The site on this bacterial carboxymuconolactone decarboxylase family protein poses a problem of mixed chemistry. Leucines, prolines and aromatic rings lie among charged groups and glycines, whose missing side chains leave the backbone open. A partner must cover the nonpolar surface without stranding polar atoms away from water.

Target sequence: MSEQQQKQPRIAPIDPAEADGKVAALFAAANDALGLVPNLFRSLAASPEALEAYLALDKLIAQGSFTPAEQQALKLYISQRNECSYCVAAHCWGGRGTGFDDAELARIRRGEASDPKLAALLNFAARVMETKGFVSDADLAAFRAAGYQDRHAADLCVILAQKTLSNYFNHINDTVLDLPPAPPL

The starting design is a 68-residue minibinder: NNVFDPDSPEFKEVRSPFVKYIKEYSDESLKEFKETFFRVAGLGDSEEDLKEFEKMMKLLMIKIFGAL

Modelled complex:
Amino acid sequence: MSEQQQKQPRIAPIDPAEADGKVAALFAAANDALGLVPNLFRSLAASPEALEAYLALDKLIAQGSFTPAEQQALKLYISQRNECSYCVAAHCWGGRGTGFDDAELARIRRGEASDPKLAALLNFAARVMETKGFVSDADLAAFRAAGYQDRHAADLCVILAQKTLSNYFNHINDTVLDLPPAPPL
Amino acid sequence: NNVFDPDSPEFKEVRSPFVKYIKEYSDESLKEFKETFFRVAGLGDSEEDLKEFEKMMKLLMIKIFGAL
Repeated sequence: MSEQQQKQPRIAPIDPAEADGKVAALFAAANDALGLVPNLFRSLAASPEALEAYLALDKLIAQGSFTPAEQQALKLYISQRNECSYCVAAHCWGGRGTGFDDAELARIRRGEASDPKLAALLNFAARVMETKGFVSDADLAAFRAAGYQDRHAADLCVILAQKTLSNYFNHINDTVLDLPPAPPL
Repeated sequence: NNVFDPDSPEFKEVRSPFVKYIKEYSDESLKEFKETFFRVAGLGDSEEDLKEFEKMMKLLMIKIFGAL
């Protein structure tokens, strides 16, 4: 094993100890809430407004219509679909917190679930991503038949926006993973 | 109430040991996290106390890593 298998981010991460102004305030809040300033935040803060937007979306998602398990399953599946290894790792841990075991996490990463309602949600999310939101009447009917309502469709779009933000930025940045990686699929 | 809030001032102390445990994933770091939680919570070794520890761990997983 090479002693120096290092990955470098392409957008210089801000050192929390040297942050000032709005970035310092955002990092202080993250550290107070999480106990760390994640590498994602350190690089995203090149635009303090981008980091603020990410955090605001996360707060509103948590207040939305999906259960914590549904939120983590959606975030995990979207991130897997977008090939963001950083976010897949994070949402495997978040998903474990909501009660998914590793077998179920692997199913979710493939767009599947043992719970038929969750499976229908992931299928609808897949259709939205595949069609850029131009889902068929049949797609929408299946979503509704599974028990999802208009508010869920809107909240799904908020989750898609947030994960596209972090997934794409992590690709642009080559963000260094600062948490345990997800198991191989 | 017996519900422990990871956002309360007294429980903010458990976050760093939890993050350390997740990153190191070792018996030693797990022990440190458990000890910090039980000390802060004023708990010890009952079956009910272990359930509270498991609840806190799950809440921290969602709160910390689910936000990324």

All structures and binding effects here are computed predictions, not measurements. Each mutant is made from, and compared with, the parent sequence, meaning the best design so far.

## Mutant 1: positions 7 and 67

Two binder loop residues change: aspartate 7 to asparagine and alanine 67 to proline. Asp7 has no lasting target contact, while the Ala67 backbone hydrogen-bonds to target Tyr54.

The mutant is predicted to bind far better and becomes the parent sequence. Asn7 remains uninvolved, and Pro67 keeps the hydrogen bond. Proline restricts backbone rotation, so it may hold the binder's tail in a shape suited to the site, although this pair does not separate the two effects.

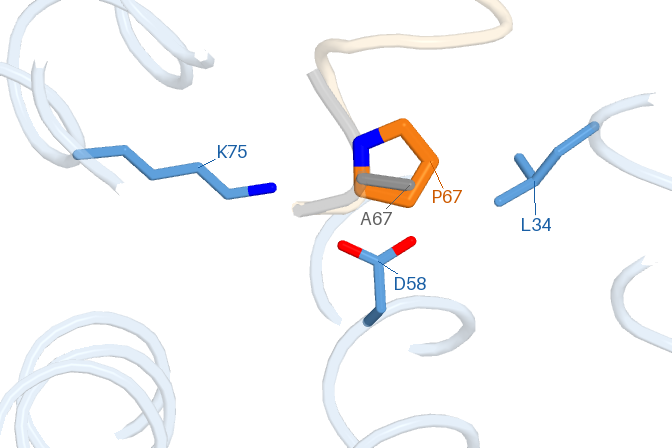
Alanine 67 to proline near target Leu34, Asp58 and Lys75, with the old side chain gray, the new one orange and target residues blue. Each close-up shows one of several predicted models, with close polar atoms joined by dashes; the discussion ignores those that don't recur across predictions.

## Mutant 2: positions 22 and 65

The mutations are isoleucine 22 to aspartate in the binder's first helix and phenylalanine 65 to tyrosine in its third. Ile22 rests on target Leu179 and Pro180, and Phe65 on target Ala90, Trp93 and Leu179.

Prediction marks this as a much poorer binder. No reliable bound arrangement emerges, so its contacts are unknown. Both mutations bring polar groups to a nonpolar patch, where shedding water is probably costly.

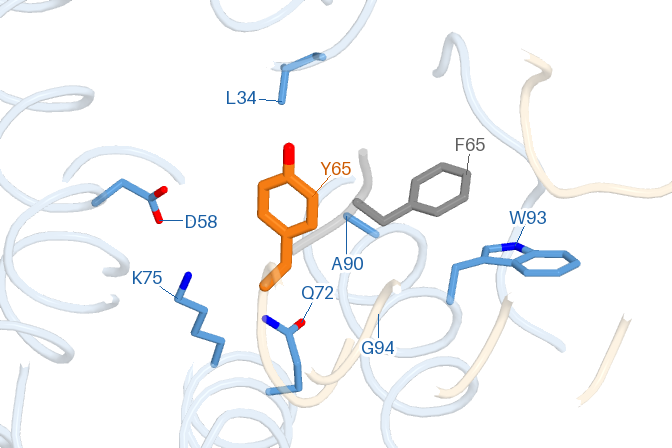
Phenylalanine 65 to tyrosine, overlaid on the earlier design's pose, near target Ala90, Trp93 and Gly94.

## Mutant 3: positions 15 and 58

Here the binder takes arginine 15 to phenylalanine and lysine 58 to glutamate. Arg15, in the first helix, hydrogen-bonds to the backbone of target Asp32 and touches Leu34 and Gly35. Lys58, in the third, lies against target Gly97.

Relative to the parent sequence, the pair strongly disfavors complex formation in the model. Glu58 still meets Gly97, but Phe15 retains only Gly35. Binder Lys12 loses its salt bridge to Asp32, while binder Lys63 gains a hydrogen bond to the target's Ala33 backbone. A phenyl ring cannot replace arginine as a donor, a plausible cost, though the charge reversal may also contribute.

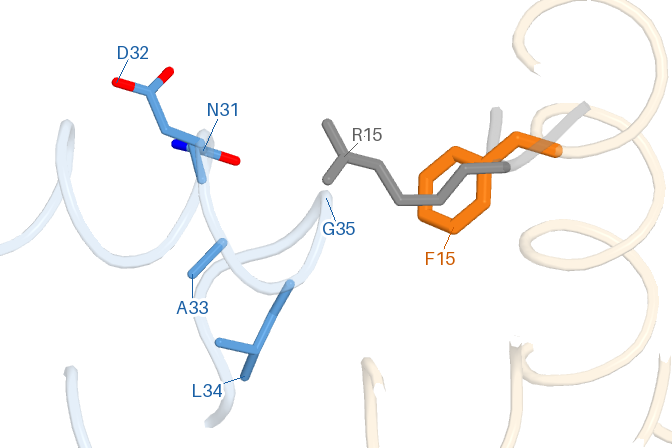
Arginine 15 to phenylalanine beside target Asp32, Leu34 and Gly35.

## Mutant 4: positions 62 and 65

The binder's third helix receives isoleucine 62 to leucine and phenylalanine 65 to leucine. Ile62 covers target Gly97 and Thr98, while Phe65 meets target Ala90, Trp93 and Leu179.

Predicted affinity is higher, and both leucines pass into the parent sequence. Leu62 adds target Gln72 to its contacts, and Leu65 gives up Ala90. Nearby, binder Ile64 now touches target Leu34, while binder Gly66 loses a backbone hydrogen bond to target Lys75. The leucines may let this helix settle more comfortably, but neither can be credited alone.

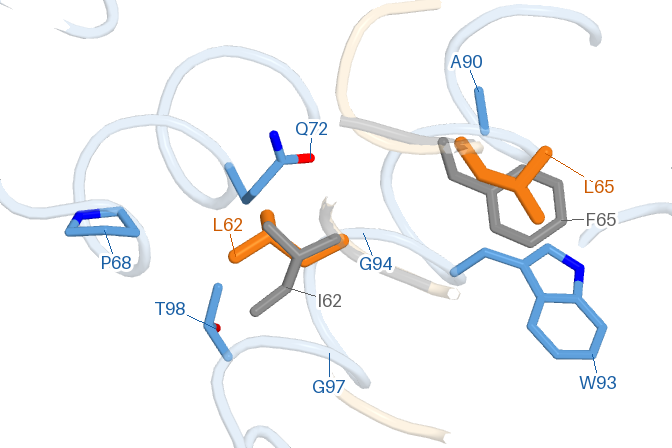
Isoleucine 62 to leucine and phenylalanine 65 to leucine among target Gln72, Trp93, Gly97 and Thr98.

## Mutant 5: positions 62 and 64

The same helix takes leucine 62 to valine and isoleucine 64 to valine. Leu62 contacts target Gln72, Gly97 and Thr98, and Ile64 leans on target Leu34.

Next to the parent sequence, this mutant is expected to bind about equally well, so it is not adopted. Val62 loses Gln72, and Val64 only grazes target Leu34 and Leu36. The extra reach of the larger side chains appears dispensable.

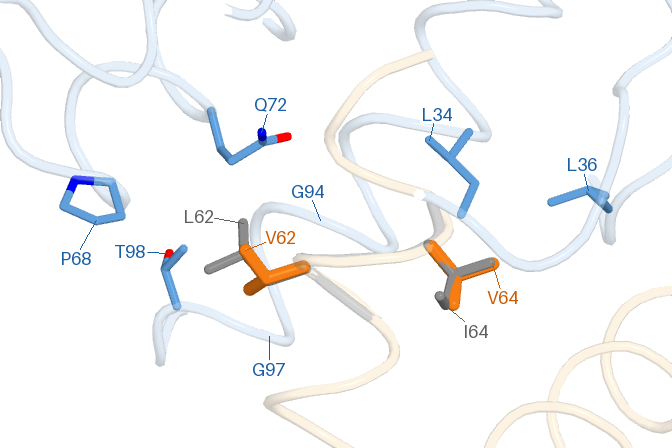
Leucine 62 to valine and isoleucine 64 to valine near target Leu34, Gln72, Gly97 and Thr98.

## Mutant 6: positions 23 and 62

The mutations are lysine 23 to glutamate and leucine 62 to asparagine. Lys23, in the binder's first helix, only brushes target Leu36 and Asp178, whereas Leu62 spans target Gln72, Gly97 and Thr98.

The modelled result is weaker binding. Glu23 makes no persistent contact. Asn62 keeps Gly97 and hydrogen-bonds to the target's Gly94 backbone, but leaves Gln72 and Thr98. That bond may not repay the lost nonpolar cover, and Glu23 could also be repelled by Asp178.

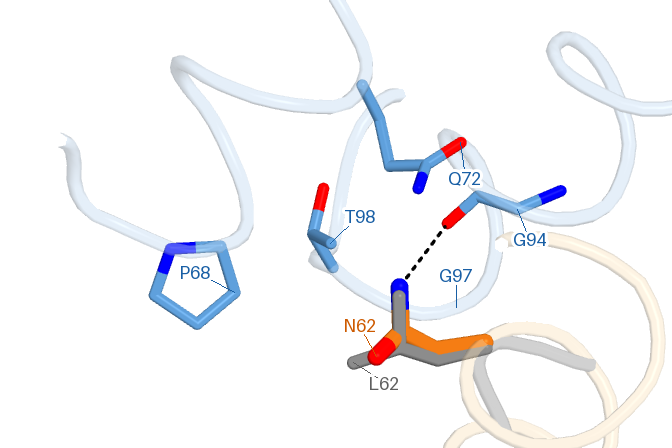
Leucine 62 to asparagine near target Gly94, Gly97 and Thr98.

## Mutant 7: positions 15 and 62

This mutant combines arginine 15 to lysine with leucine 62 to valine. Binder Arg15 hydrogen-bonds to the target backbone at Asp32 and Ala33 and lies along Leu34 and Gly35. Leu62 touches target Gln72, Gly97 and Thr98.

It is predicted to be a poorer binder. Lys15 preserves the hydrogen bonds but not the packing, and binder Lys12 loses its salt bridge to Asp32. Val62 again drops Gln72. Because valine is tolerated in mutant 5, suspicion falls on the lysine, which lacks arginine's broad, flat guanidinium group.

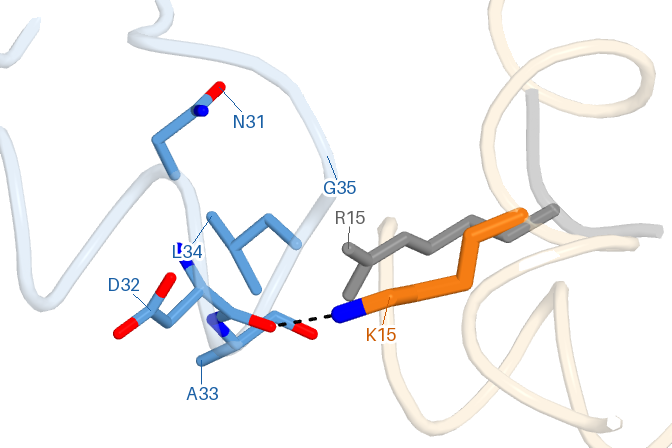
Arginine 15 to lysine beside target Asp32, Ala33, Leu34 and Gly35.

## Mutant 8: positions 22 and 68

The binder takes isoleucine 22 to phenylalanine and leucine 68 to tyrosine. Ile22 sits against target Trp93, Leu179 and Pro180. The terminal Leu68 touches target Pro38 and Tyr86, and its backbone hydrogen-bonds to target Tyr54 and Lys163.

Compared with the parent sequence, these mutations disfavor the computed complex. Phe22 keeps only Pro180. Tyr68 adds target Ala90 and Leu179, but binder Pro67 loses its hydrogen bond to Tyr54. The rigid rings may fit less well than the branched chains they replace.

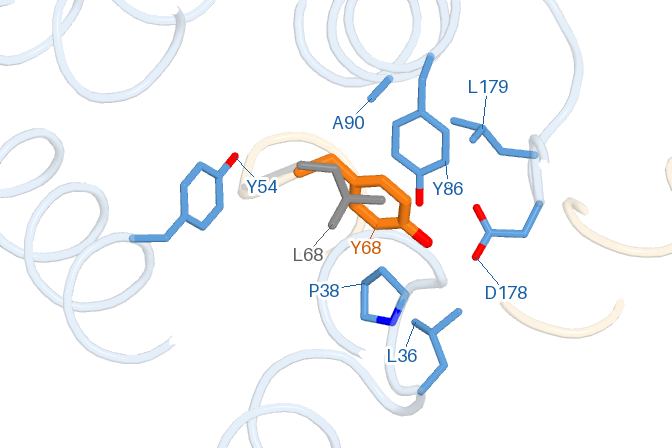
Leucine 68 to tyrosine among target Pro38, Tyr54, Tyr86, Ala90 and Leu179.

## Mutant 9: positions 25 and 63

The mutations are tyrosine 25 to glutamate and lysine 63 to glutamate. Tyr25, in a binder loop, rests on target Trp93 and Pro180. Lys63, in the third helix, skims target Ala33 and Leu34.

Expected affinity falls. Glu25 retains Pro180 but leaves Trp93, and Glu63 just grazes Leu34. A carboxylate is probably a poor substitute for a ring against tryptophan, though the added negative charge at either position may matter too.

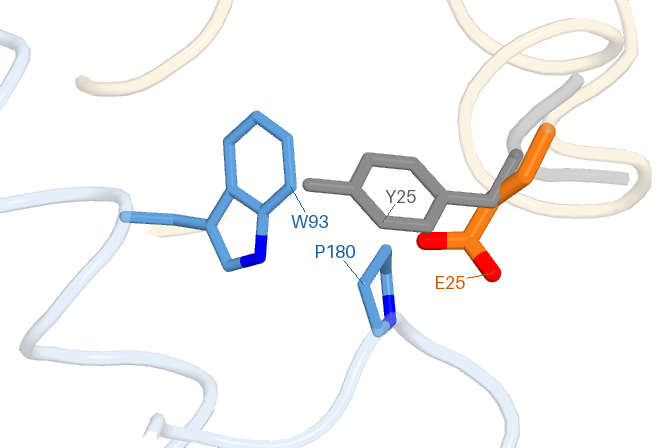
Tyrosine 25 to glutamate beside target Trp93 and Pro180.

## Mutant 10: positions 7 and 45

Two binder loops change, through asparagine 7 to aspartate and aspartate 45 to glutamate. Neither original residue has a sustained target contact.

Beside the parent sequence, this mutant is predicted to bind about as well, and it is not kept. Both new residues also stay clear of the target. Since restoring Asp7 has little apparent cost, Pro67 is the likelier source of the gain in mutant 1.

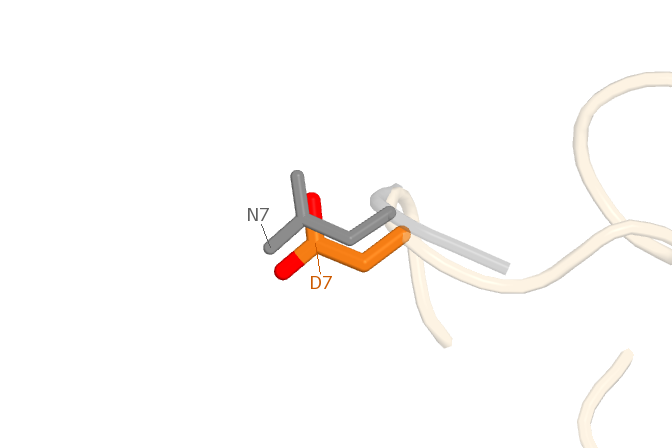
Asparagine 7 to aspartate, with no target residue near enough to draw.

## Mutant 11: positions 25 and 66

Here the mutations are tyrosine 25 to arginine and glycine 66 to asparagine. Tyr25 covers target Trp93 and Pro180. Gly66, ending the binder's third helix, makes backbone hydrogen bonds with target Gln72 and His91.

Modelled binding is far weaker. Arg25 keeps only Pro180. Asn66 hydrogen-bonds to target Gln72 and Lys75 but loses His91, and binder Ile22, Met61 and Ile64 each shed a contact. A side chain where glycine sat may displace the helix end, compounding the loss of the ring on Trp93.

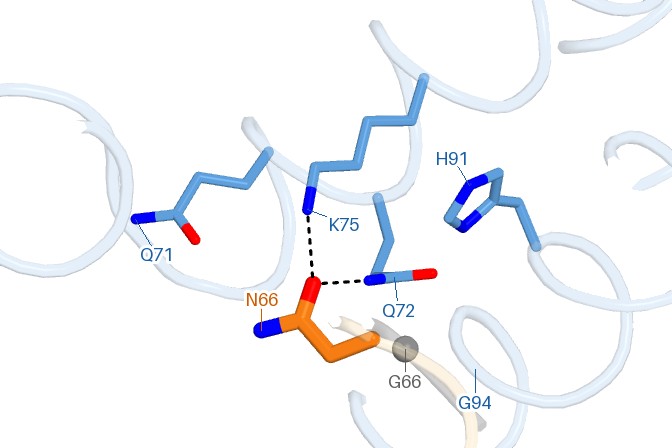
Glycine 66 to asparagine near target Gln72, Lys75 and His91.

## Mutant 12: positions 61 and 67

The binder takes methionine 61 to isoleucine and proline 67 to aspartate. Met61, in the third helix, lies across target Trp93, Arg96 and Gly97. Pro67 touches target Leu34 and hydrogen-bonds through its backbone to target Tyr54.

The prediction is a much poorer binder, with no dependable pose from which to read contacts. Aspartate may loosen the tail while placing charge beside a leucine, and branched isoleucine may lack methionine's flexible reach.

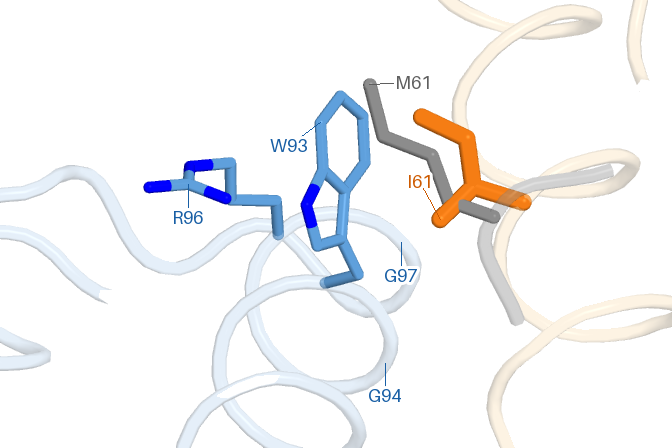
Methionine 61 to isoleucine near target Trp93, Arg96 and Gly97.

## Mutant 13: positions 15 and 23

The binder's first helix receives arginine 15 to methionine and lysine 23 to histidine. Arg15 engages the target from Asp32 to Gly35, while Lys23 lightly touches target Leu36 and Asp178.

Relative to the parent sequence, the pair is predicted to disfavor association. Met15 contacts Leu34 without hydrogen bonds, and His23 grazes Asp178. Read alongside the lysine and phenylalanine mutants, this suggests that position 15 needs both hydrogen bonding and packing.

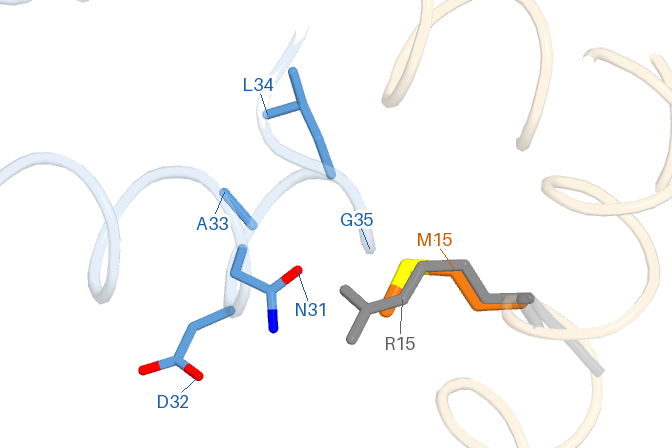
Arginine 15 to methionine beside target Asp32, Ala33 and Leu34.

## Mutant 14: positions 58 and 62

The mutations are lysine 58 to serine and leucine 62 to asparagine. Both original binder residues touch target Gly97, and Leu62 also reaches Gln72 and Thr98.

Computed affinity is lower. Ser58 and Asn62 contact only Gly97. As in mutant 6, asparagine gives up Thr98, hinting that nonpolar cover matters here, though the shorter residue at 58 may share responsibility.

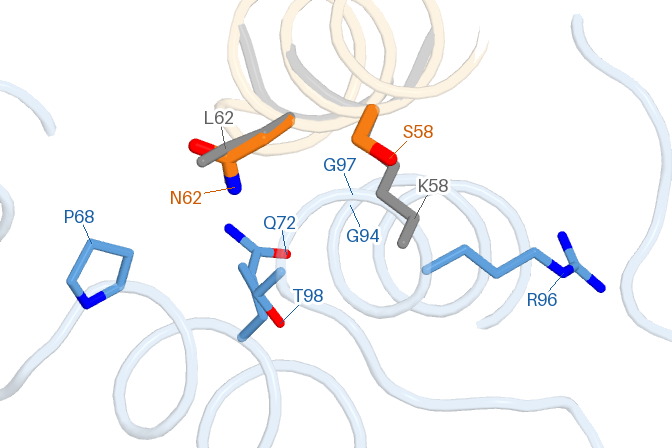
Lysine 58 to serine and leucine 62 to asparagine near target Gln72, Gly97 and Thr98.

## Mutant 15: positions 58 and 62

The same positions take lysine 58 to glutamine and leucine 62 to tyrosine. Binder Lys58 starts on target Gly97, and Leu62 on Gln72, Gly97 and Thr98.

Next to the parent sequence, the mutant is expected to bind worse. Gln58 keeps Gly97 and Tyr62 adds target Pro68, but binder Met61 comes away from Gly97. The ring may crowd the helix. Alternatively, the charge at 58 may matter, since every mutant that removes it fares worse.

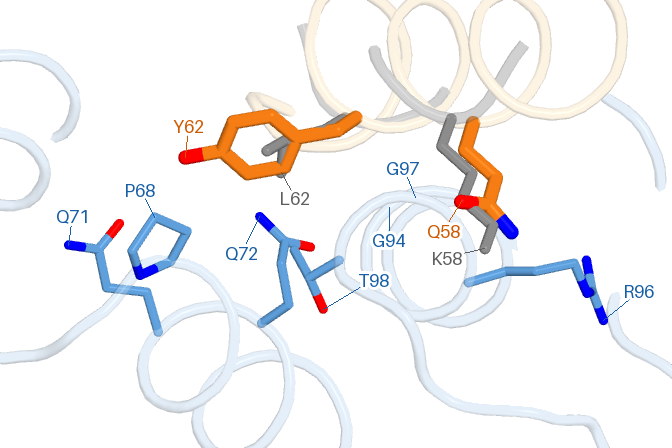
Lysine 58 to glutamine and leucine 62 to tyrosine near target Pro68, Gln72, Gly97 and Thr98.

## Mutant 16: positions 25 and 68

The mutations are tyrosine 25 to isoleucine and leucine 68 to valine. Binder Tyr25 meets target Trp93 and Pro180. Leu68 rests on target Pro38 and Tyr86, with backbone bonds to Tyr54 and Lys163.

Predicted binding drops sharply. The binder shifts, neither new residue holds a contact, and the salt bridge from binder Lys12 to target Asp32 disappears. Nonpolar character alone seems insufficient, perhaps because these shorter side chains cannot reach their partners.

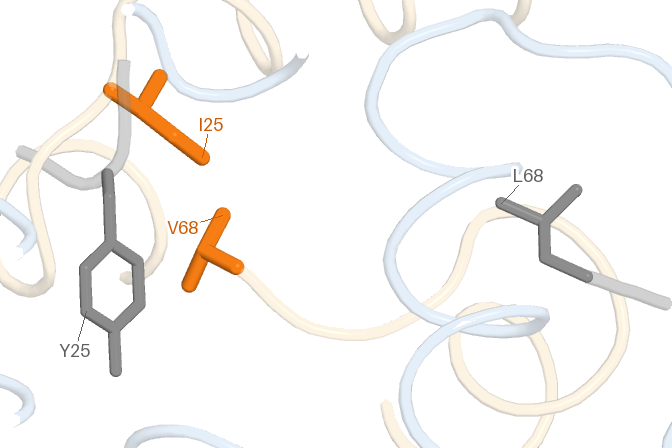
Leucine 68 to valine and tyrosine 25 to isoleucine, with the old binder overlaid on the new pose and no target residue near enough to draw.

## Mutant 17: positions 12 and 65

The binder takes lysine 12 to arginine and leucine 65 to valine. Lys12, in the first helix, forms a salt bridge with target Asp32, and Leu65 touches target Trp93 and Leu179.

The model rates this as a roughly neutral change, and the parent sequence stands. Arg12 preserves the bridge, and Val65 exchanges Leu179 for target Ala90. Binder Phe18 and Tyr21 now meet Trp93, perhaps offsetting contacts lost by binder Ile22 and Met61.

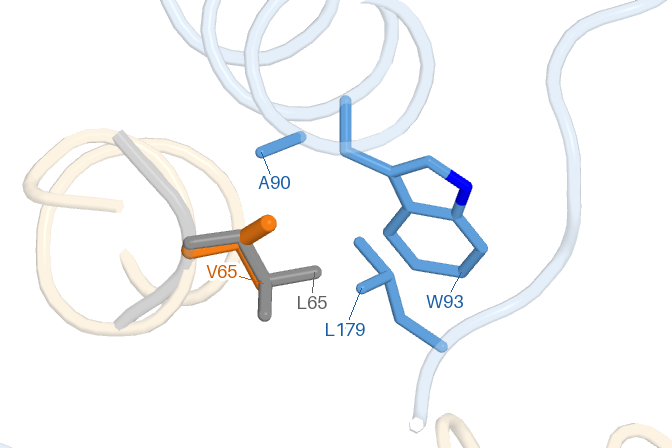
Leucine 65 to valine near target Ala90, Trp93 and Leu179.

## The resulting design

The best design is mutant 4, which carries Asn7, Leu62, Leu65 and Pro67. It has a confidently modelled interface and is predicted to bind far better than the starting design.

Final sequence: NNVFDPNSPEFKEVRSPFVKYIKEYSDESLKEFKETFFRVAGLGDSEEDLKEFEKMMKLLMLKILGPL

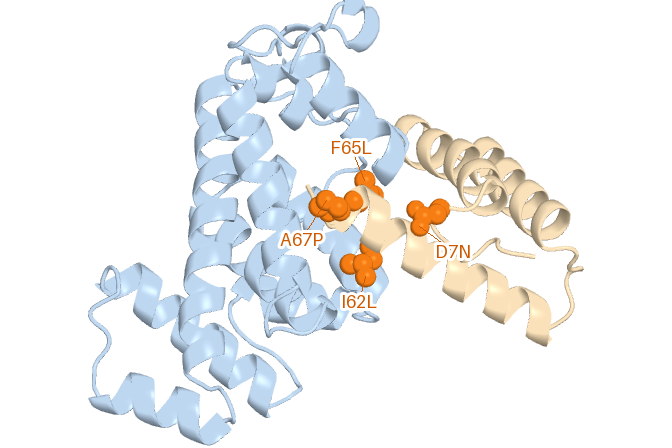
The whole final complex, with the target pale blue, the binder pale orange and side chains that differ from the start as orange spheres.

## What the target wants

Because the mutations come in pairs, preferences at single positions remain inferences. The predictions favor nonpolar cover over target Trp93, Leu179 and Pro180, supplied by binder Ile22, Tyr25, Met61 and leucine or valine at 65. Against target Gly97 and Thr98, they favor a modest aliphatic residue at binder position 62, with Lys58 retained alongside.

Around target Asp32 to Gly35, the favored binder residues are arginine at 15, which both packs and bonds to backbone, and either lysine or arginine at 12. At the binder's end, Gly66, Pro67 and Leu68 present backbone groups to target Gln72, His91, Tyr54 and Lys163, with proline probably steadying the arrangement.

The predictions argue against charge on the nonpolar patch, asparagine at 62 or 66, bulky rings at 22, 62 or 68, and shortening the side chains at 25 and 68 together. An added contact or hydrogen bond is no assurance of better predicted binding when neighboring residues lose theirs.